# Side-chain changes in a minibinder against a bacterial thioredoxin-like protein

The target is a bacterial thioredoxin-like fold domain-containing protein, or possibly one domain of it: MKKIYIFGKPTCSVCKDAYNKIRYFKEKKDFNAEVIYFDMESVDGLTEGAYCEVFDIPTIIIFDEQKKELARWVKKPPISEEFLPYL

The starting design is an 84-residue minibinder: NMSKAEKEALASEKQLDALREIAHAIKKYLKLGDYKGMEKRIDEIINKFLAEVEDLVSDKLAKAMEETMKSIAKNIFESLAARQ

The predicted pose of the binder on its target:
Amino acid sequence: MKKIYIFGKPTCSVCKDAYNKIRYFKEKKDFNAEVIYFDMESVDGLTEGAYCEVFDIPTIIIFDEQKKELARWVKKPPISEEFLPYL
Amino acid sequence: NMSKAEKEALASEKQLDALREIAHAIKKYLKLGDYKGMEKRIDEIINKFLAEVEDLVSDKLAKAMEETMKSIAKNIFESLAARQ
Repeated sequence: MKKIYIFGKPTCSVCKDAYNKIRYFKEKKDFNAEVIYFDMESVDGLTEGAYCEVFDIPTIIIFDEQKKELARWVKKPPISEEFLPYL
Repeated sequence: NMSKAEKEALASEKQLDALREIAHAIKKYLKLGDYKGMEKRIDEIINKFLAEVEDLVSDKLAKAMEETMKSIAKNIFESLAARQ
């Protein structure tokens, strides 16, 4: 199963919109990926952000089934035409 | 001129930026096994933060923010060390 990591924070409206859009497309397009939101105000979010070399928010990363990074978008979330080809 | 509330919000943003920098430093220095370098780098980041917020928040609030950052840094260290 592929993974979509979304790094953001509660007060980031752009981050929230990106998360909601990706979840909407998961439900409508039935793509087989786990969508995981990391709150960069939390220890877990800061920890995973360090592992993924996340320096800015929002950051969206798509991983394949072997946890290999396929794509990332930094500060500007992707539109559906940009992220769907990876899924 | 920024209001008190706006200054405190900016200080909180700078605190989050510092915490992200601390998390990356901890990951780097754990991989290197260089705990003295880790401590020195974290101190540098915190001192830079304190300088950046000097004119934004009271000394009392700045000290509270520093203590919170040190507590969070300890928790980040424990999480990253456990994954290594």

The site centres on a helical stretch of the target that includes V43, D44, L46, T47, E48, A50 and Y51, bordered by the loop residues K9, M40, E41, E53, V54 and F55. Helix 1 of the binder lies against L46, A50 and the loops, while helix 3 runs from V43 to Y51.

All structures and outcomes here are computed predictions, with no experimental check. Each design is compared with the parent sequence, meaning the best one up to that point. Changed residues always belong to the binder.

## S79K

S79, on helix 3, only grazes the target's V43 and T47. What happens when lysine takes its place?

The design is predicted to bind better, and S79K enters the parent sequence. K79 rests against V43 and forms a salt bridge with the target's D44. Its longer reach probably accounts for the gain, even though binder L16 loses contact with target K9, and binder L19 with target L46.

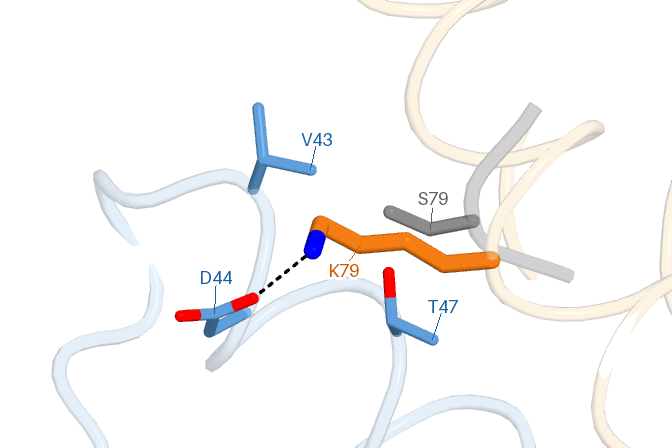
S79K beside V43, D44 and T47, with the old side chain in gray, the new one in orange and the target's residues in blue. These views use one predicted model apiece and draw its polar contacts as dashes; some don't hold up in repeat predictions, and the text doesn't count them.

## R83L

R83, on helix 3, forms a salt bridge with the target's E48 and leans on Y51, but also sits near the target's positively charged K67. How does leucine compare?

It ranks about the same, so the parent sequence keeps R83. L83 retains the Y51 contact. Losing the salt bridge may be offset by relief from the repulsion with K67, or by a good hydrophobic fit against the tyrosine ring.

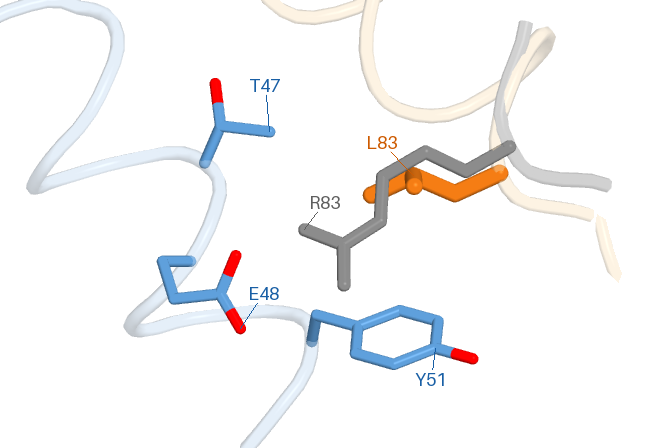
R83L with the target's T47, E48 and Y51.

## R83Q

What if the same arginine, with its links to the target's E48 and Y51, becomes glutamine?

This design ranks far lower, and no reliable placement on the target emerges. The missing salt bridge cannot be the whole reason, since leucine lacks it too. Perhaps the position needs either a positive charge for E48 or a hydrophobic surface for Y51, and glutamine supplies neither well.

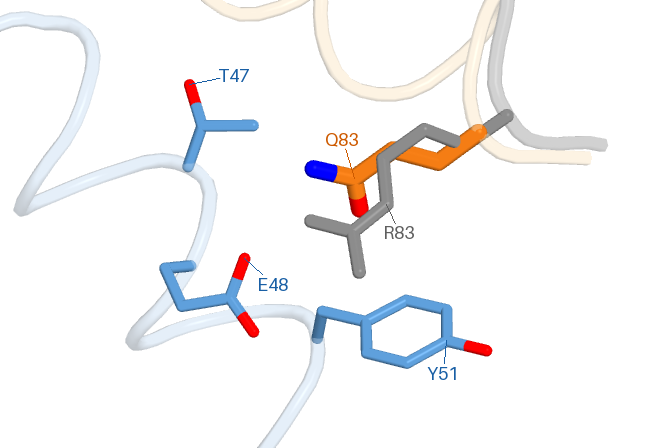
R83Q laid onto the parent's pose, with the target's T47, E48 and Y51.

## E13A

In the parent sequence, E13 on helix 1 makes a salt bridge with the target's K9. Does trimming it to alanine matter?

The modelled interaction is essentially unchanged, and E13 stays. A13 has no lasting contact with the target, while binder R20 now lies against target F55 and hydrogen bonds to its backbone. Either the salt bridge is worth little, or the new contacts make up for it.

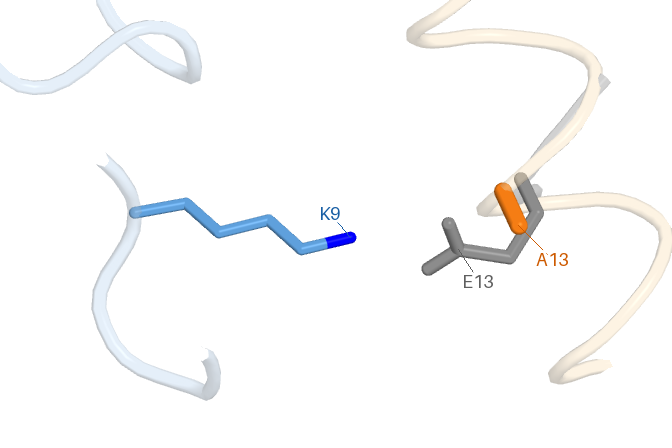
E13A with the target's K9.

## H24W

H24, on helix 1, nestles among the target's A50, E53, V54 and F55 and hydrogen bonds to the backbone of V54. What does tryptophan do here?

It underperforms in silico and is not kept. W24 still meets E53 and F55, but loses A50 and V54, including the hydrogen bond. Elsewhere, binder L19 regains target L46, and binder R20 hydrogen bonds to the F55 backbone. Histidine's compact polar ring seems to suit this loop in a way the larger indole cannot match.

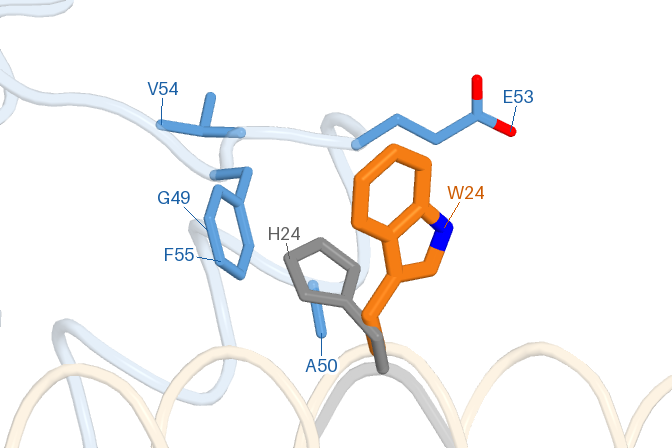
H24W with the target's G49, A50, E53, V54 and F55.

## A23L

The methyl group of A23, on helix 1, touches the target's L46. How does the design fare with leucine there?

It is predicted to bind far worse, and its position on the target becomes uncertain. The likely cause is crowding: where two helices approach closely enough for alanine to make contact, a leucine can force them apart.

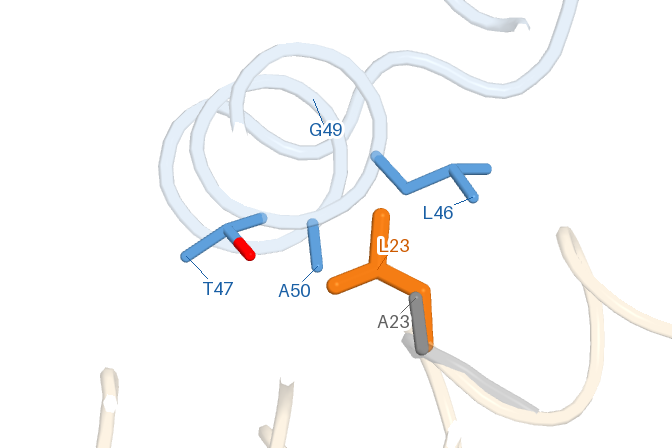
A23L laid onto the parent's pose, with the target's L46, T47, G49 and A50.

## N75Q

N75, on helix 3, lies against the target's V43. Glutamine carries the same amide on a chain one carbon longer. What is the effect?

The modelled interaction gets stronger, and N75Q is carried forward. Q75 also touches V43, so the contacts alone do not explain the gain. The extra methylene may cover the valine more comfortably.

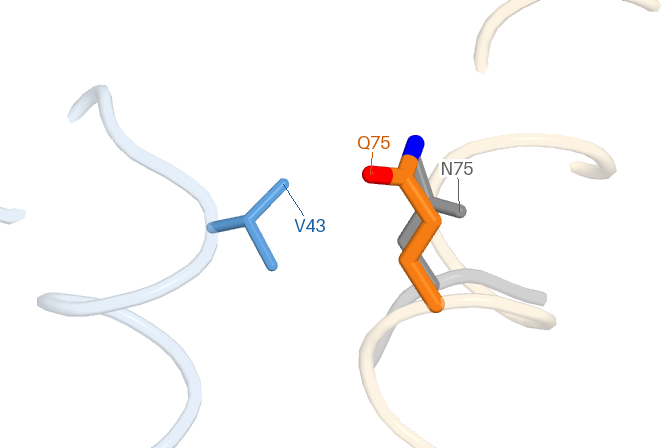
N75Q with the target's V43.

## I72M

I72, on helix 3, makes only glancing contact with the target's V43 and L46. How does methionine perform in its place?

It outperforms isoleucine in silico and joins the parent sequence. M72 settles against V43. Methionine is longer, unbranched and more flexible, which plausibly lets it reach a hydrophobic surface that isoleucine only skims.

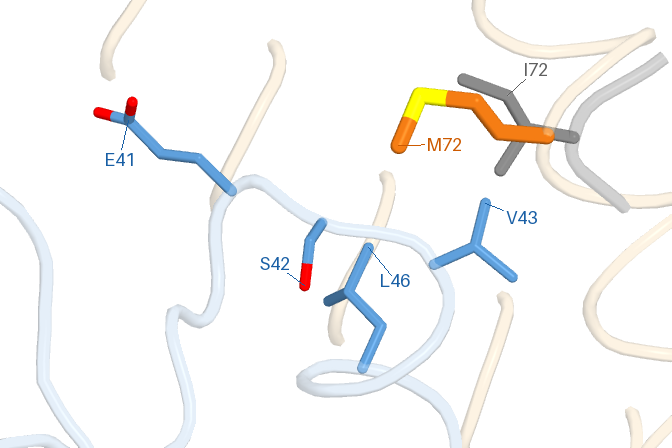
I72M with the target's E41, S42, V43 and L46.

## K79L

K79 touches the target's V43 and pairs with D44. What follows from exchanging it for an uncharged leucine?

The ranking hardly moves, and K79 is retained. L79 gives up those contacts and rests on the target's T47 instead. Hydrophobic contact with the threonine appears to be a fair substitute, so the salt bridge is not the only way to use this position.

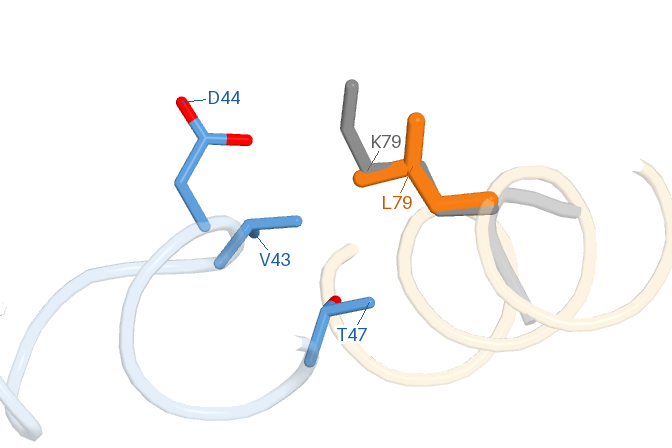
K79L with the target's V43, D44 and T47.

## L19I

In the current parent sequence, L19 on helix 1 sits against the target's L46. Does its isomer isoleucine behave differently?

Predicted binding is about the same, and the change is not adopted. I19 keeps the L46 contact, although binder A23 loses its own contact with that residue. The position seems to accept either branching pattern in a hydrophobic side chain of this size.

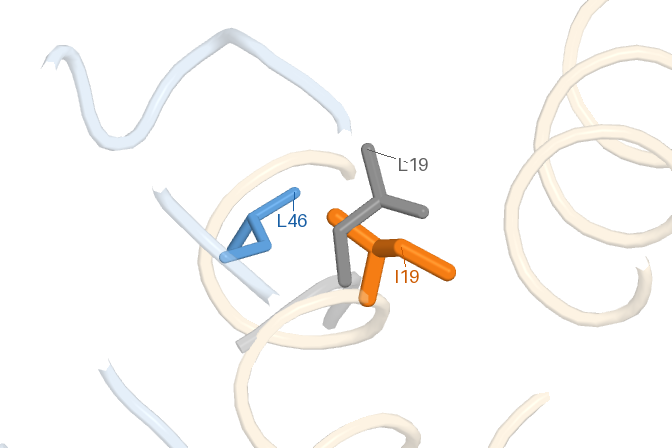
L19I with the target's L46.

## K79Y

How does the design respond when K79, the partner of the target's V43 and D44, becomes tyrosine?

The modelled interaction gets weaker, so lysine remains. Y79 touches the target's V43 and T47 but has no salt bridge to D44. Because leucine loses that bridge at no apparent cost, the bulky, rigid ring is probably a poorer fit for this surface.

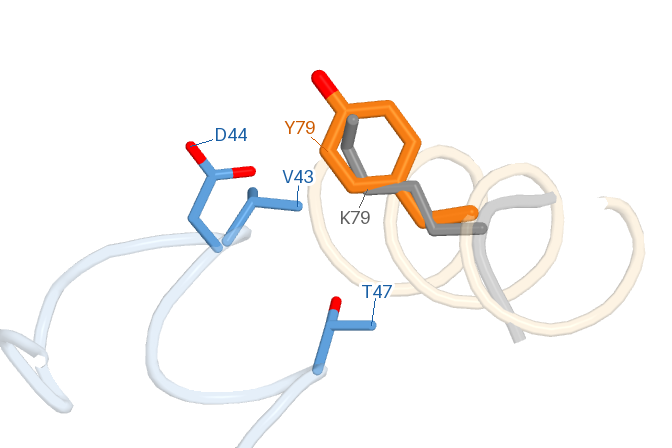
K79Y with the target's V43, D44 and T47.

## L19G

Glycine at position 19 removes the leucine side chain that meets the target's L46. Where does this design rank?

It ranks lower, and L19 is kept. G19 scarcely reaches L46, though binder L16 picks up contacts with the target's K9 and M40. Together with L19I, this suggests that hydrophobic cover for L46 matters. Glycine may also destabilize helix 1.

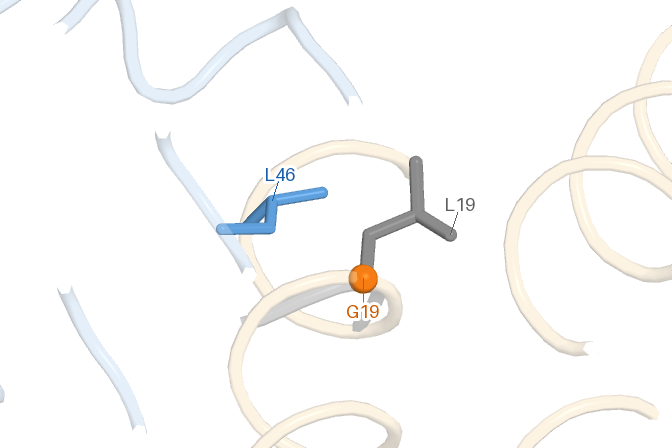
L19G with the target's L46.

## A23K

A23 sits next to the target's L46. What does a long, flexible, charged lysine do in that spot?

The design underperforms by a wide margin in silico, with no dependable bound arrangement. Leucine and lysine differ greatly in chemistry yet fare alike, which points to size as the shared problem. Burying a charge could add to the penalty.

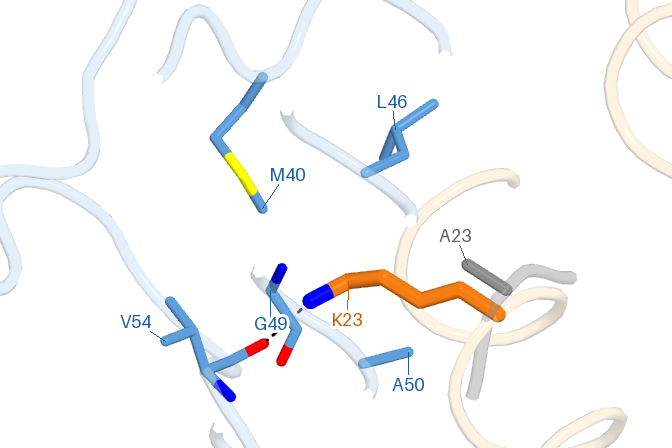
A23K with the target's M40, L46, G49, A50 and V54.

## Q75I

Q75 lies on the target's V43. What comes of putting the hydrophobic, branched isoleucine there?

This design is predicted to bind worse, and Q75 stays. I75 still touches V43, so the contacts offer no clear explanation. Since glutamine ranks above both asparagine and isoleucine, length and flexibility may count for more here than hydrophobicity.

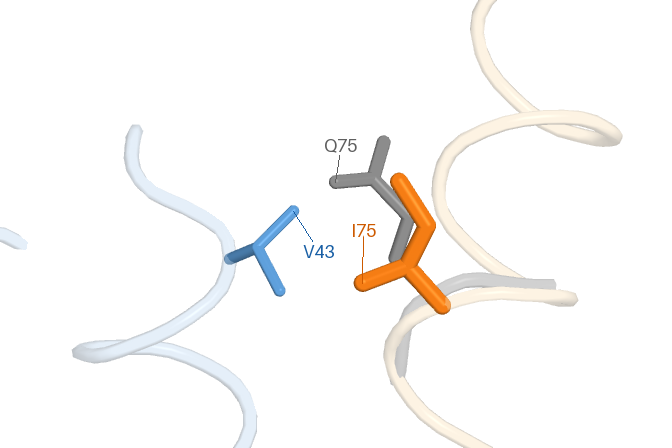
Q75I with the target's V43.

## I76Y

I76 meets the target's L46 from helix 3. How does tyrosine compare at this position?

It ranks far lower, and the binder can no longer be placed with confidence. I76 lies near the middle of the interface, where both binder helices converge on L46. There is probably too little room for an aromatic ring, and its hydroxyl may lack a partner.

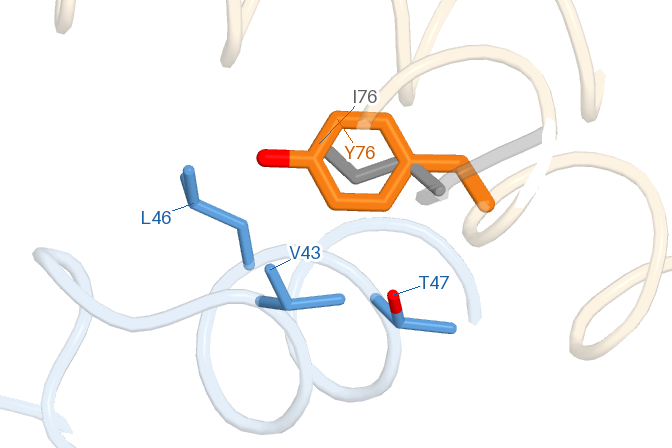
I76Y laid onto the parent's pose, with the target's V43, L46 and T47.

## R20N

R20, on helix 1, rests against the target's M40. What happens with the shorter, neutral asparagine?

The design ranks higher, and R20N becomes part of the parent sequence. N20 only brushes the target's M40, L46, V54 and F55, so no firm new contact explains the result. One possibility is that arginine is costly to confine and to strip of water beside these hydrophobic residues.

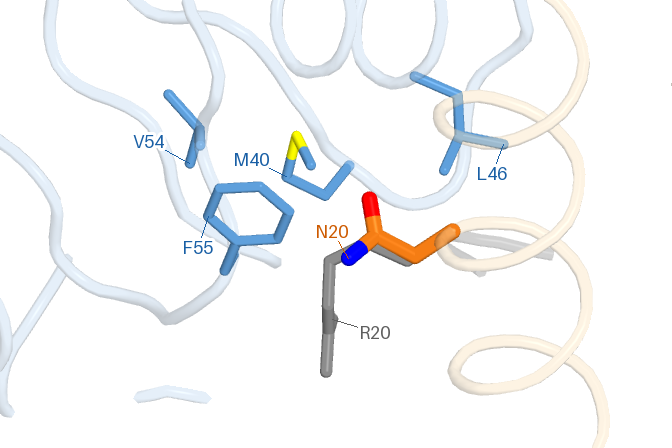
R20N with the target's M40, L46, V54 and F55.

## N20S/K27N

N20, in light contact with the target's M40, L46, V54 and F55, becomes serine. Further along helix 1, K27, which touches the target's A50 and Y51 and forms a salt bridge with E53, becomes asparagine. What do the changes do together?

The design is predicted to bind better, and both are kept. S20 just grazes L46, while N27 sits against A50 and hydrogen bonds to its backbone. Binder K31 takes over the salt bridge with E53, and binder L80 gains contact with Y51. The interface thus seems to add a hydrogen bond while other residues cover the lysine's former partners, but neither change can be credited alone.

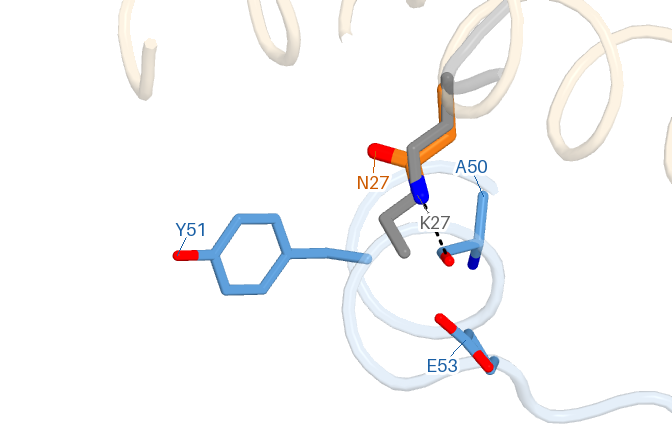
K27N with the target's A50, Y51 and E53.

## The resulting sequence

The best design overall carries R20S/K27N/I72M/N75Q/S79K and ranks far higher than the start, with a confidently predicted interface.

Its sequence is: NMSKAEKEALASEKQLDALSEIAHAINKYLKLGDYKGMEKRIDEIINKFLAEVEDLVSDKLAKAMEETMKSMAKQIFEKLAARQ

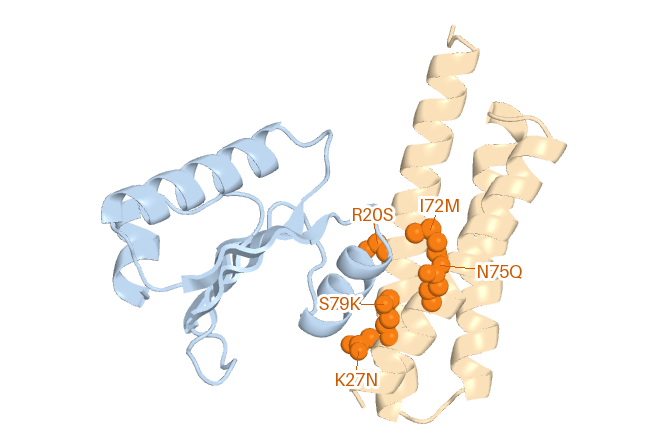
The whole final complex, with the target in pale blue, the binder in pale orange and the side chains that differ from the start as orange spheres.

## What this target wants from a binder

The predictions favor a closely fitted hydrophobic centre around the target's L46, made of leucine or isoleucine at binder position 19, a small alanine at 23 and isoleucine at 76. The target's V43 is best served by long, flexible side chains, namely binder M72, Q75 and K79. The last also pairs with target D44, though leucine does about as well by turning to T47. Binder L80 covers the target's T47 and Y51, and either arginine or leucine at 83 can lie against Y51.

Along helix 1, the predictions favor compact polar residues. Binder H24 and N27 hydrogen bond to the target's backbone at V54 and A50 respectively, and a small neutral residue suits position 20, although S20 and N27 are assessed only as a pair. Further along, binder K31 supplies the charge for the target's E53.

The changes most worth avoiding are large residues at 23, tyrosine at 76 and glutamine at 83. Glycine at 19, tryptophan at 24, isoleucine at 75 and tyrosine at 79 also weaken the modelled interaction. Salt bridges from positions 13, 79 and 83 can each be given up at little predicted cost if the replacement suits the spot, which suggests that fit matters more on this surface than any single charge pair.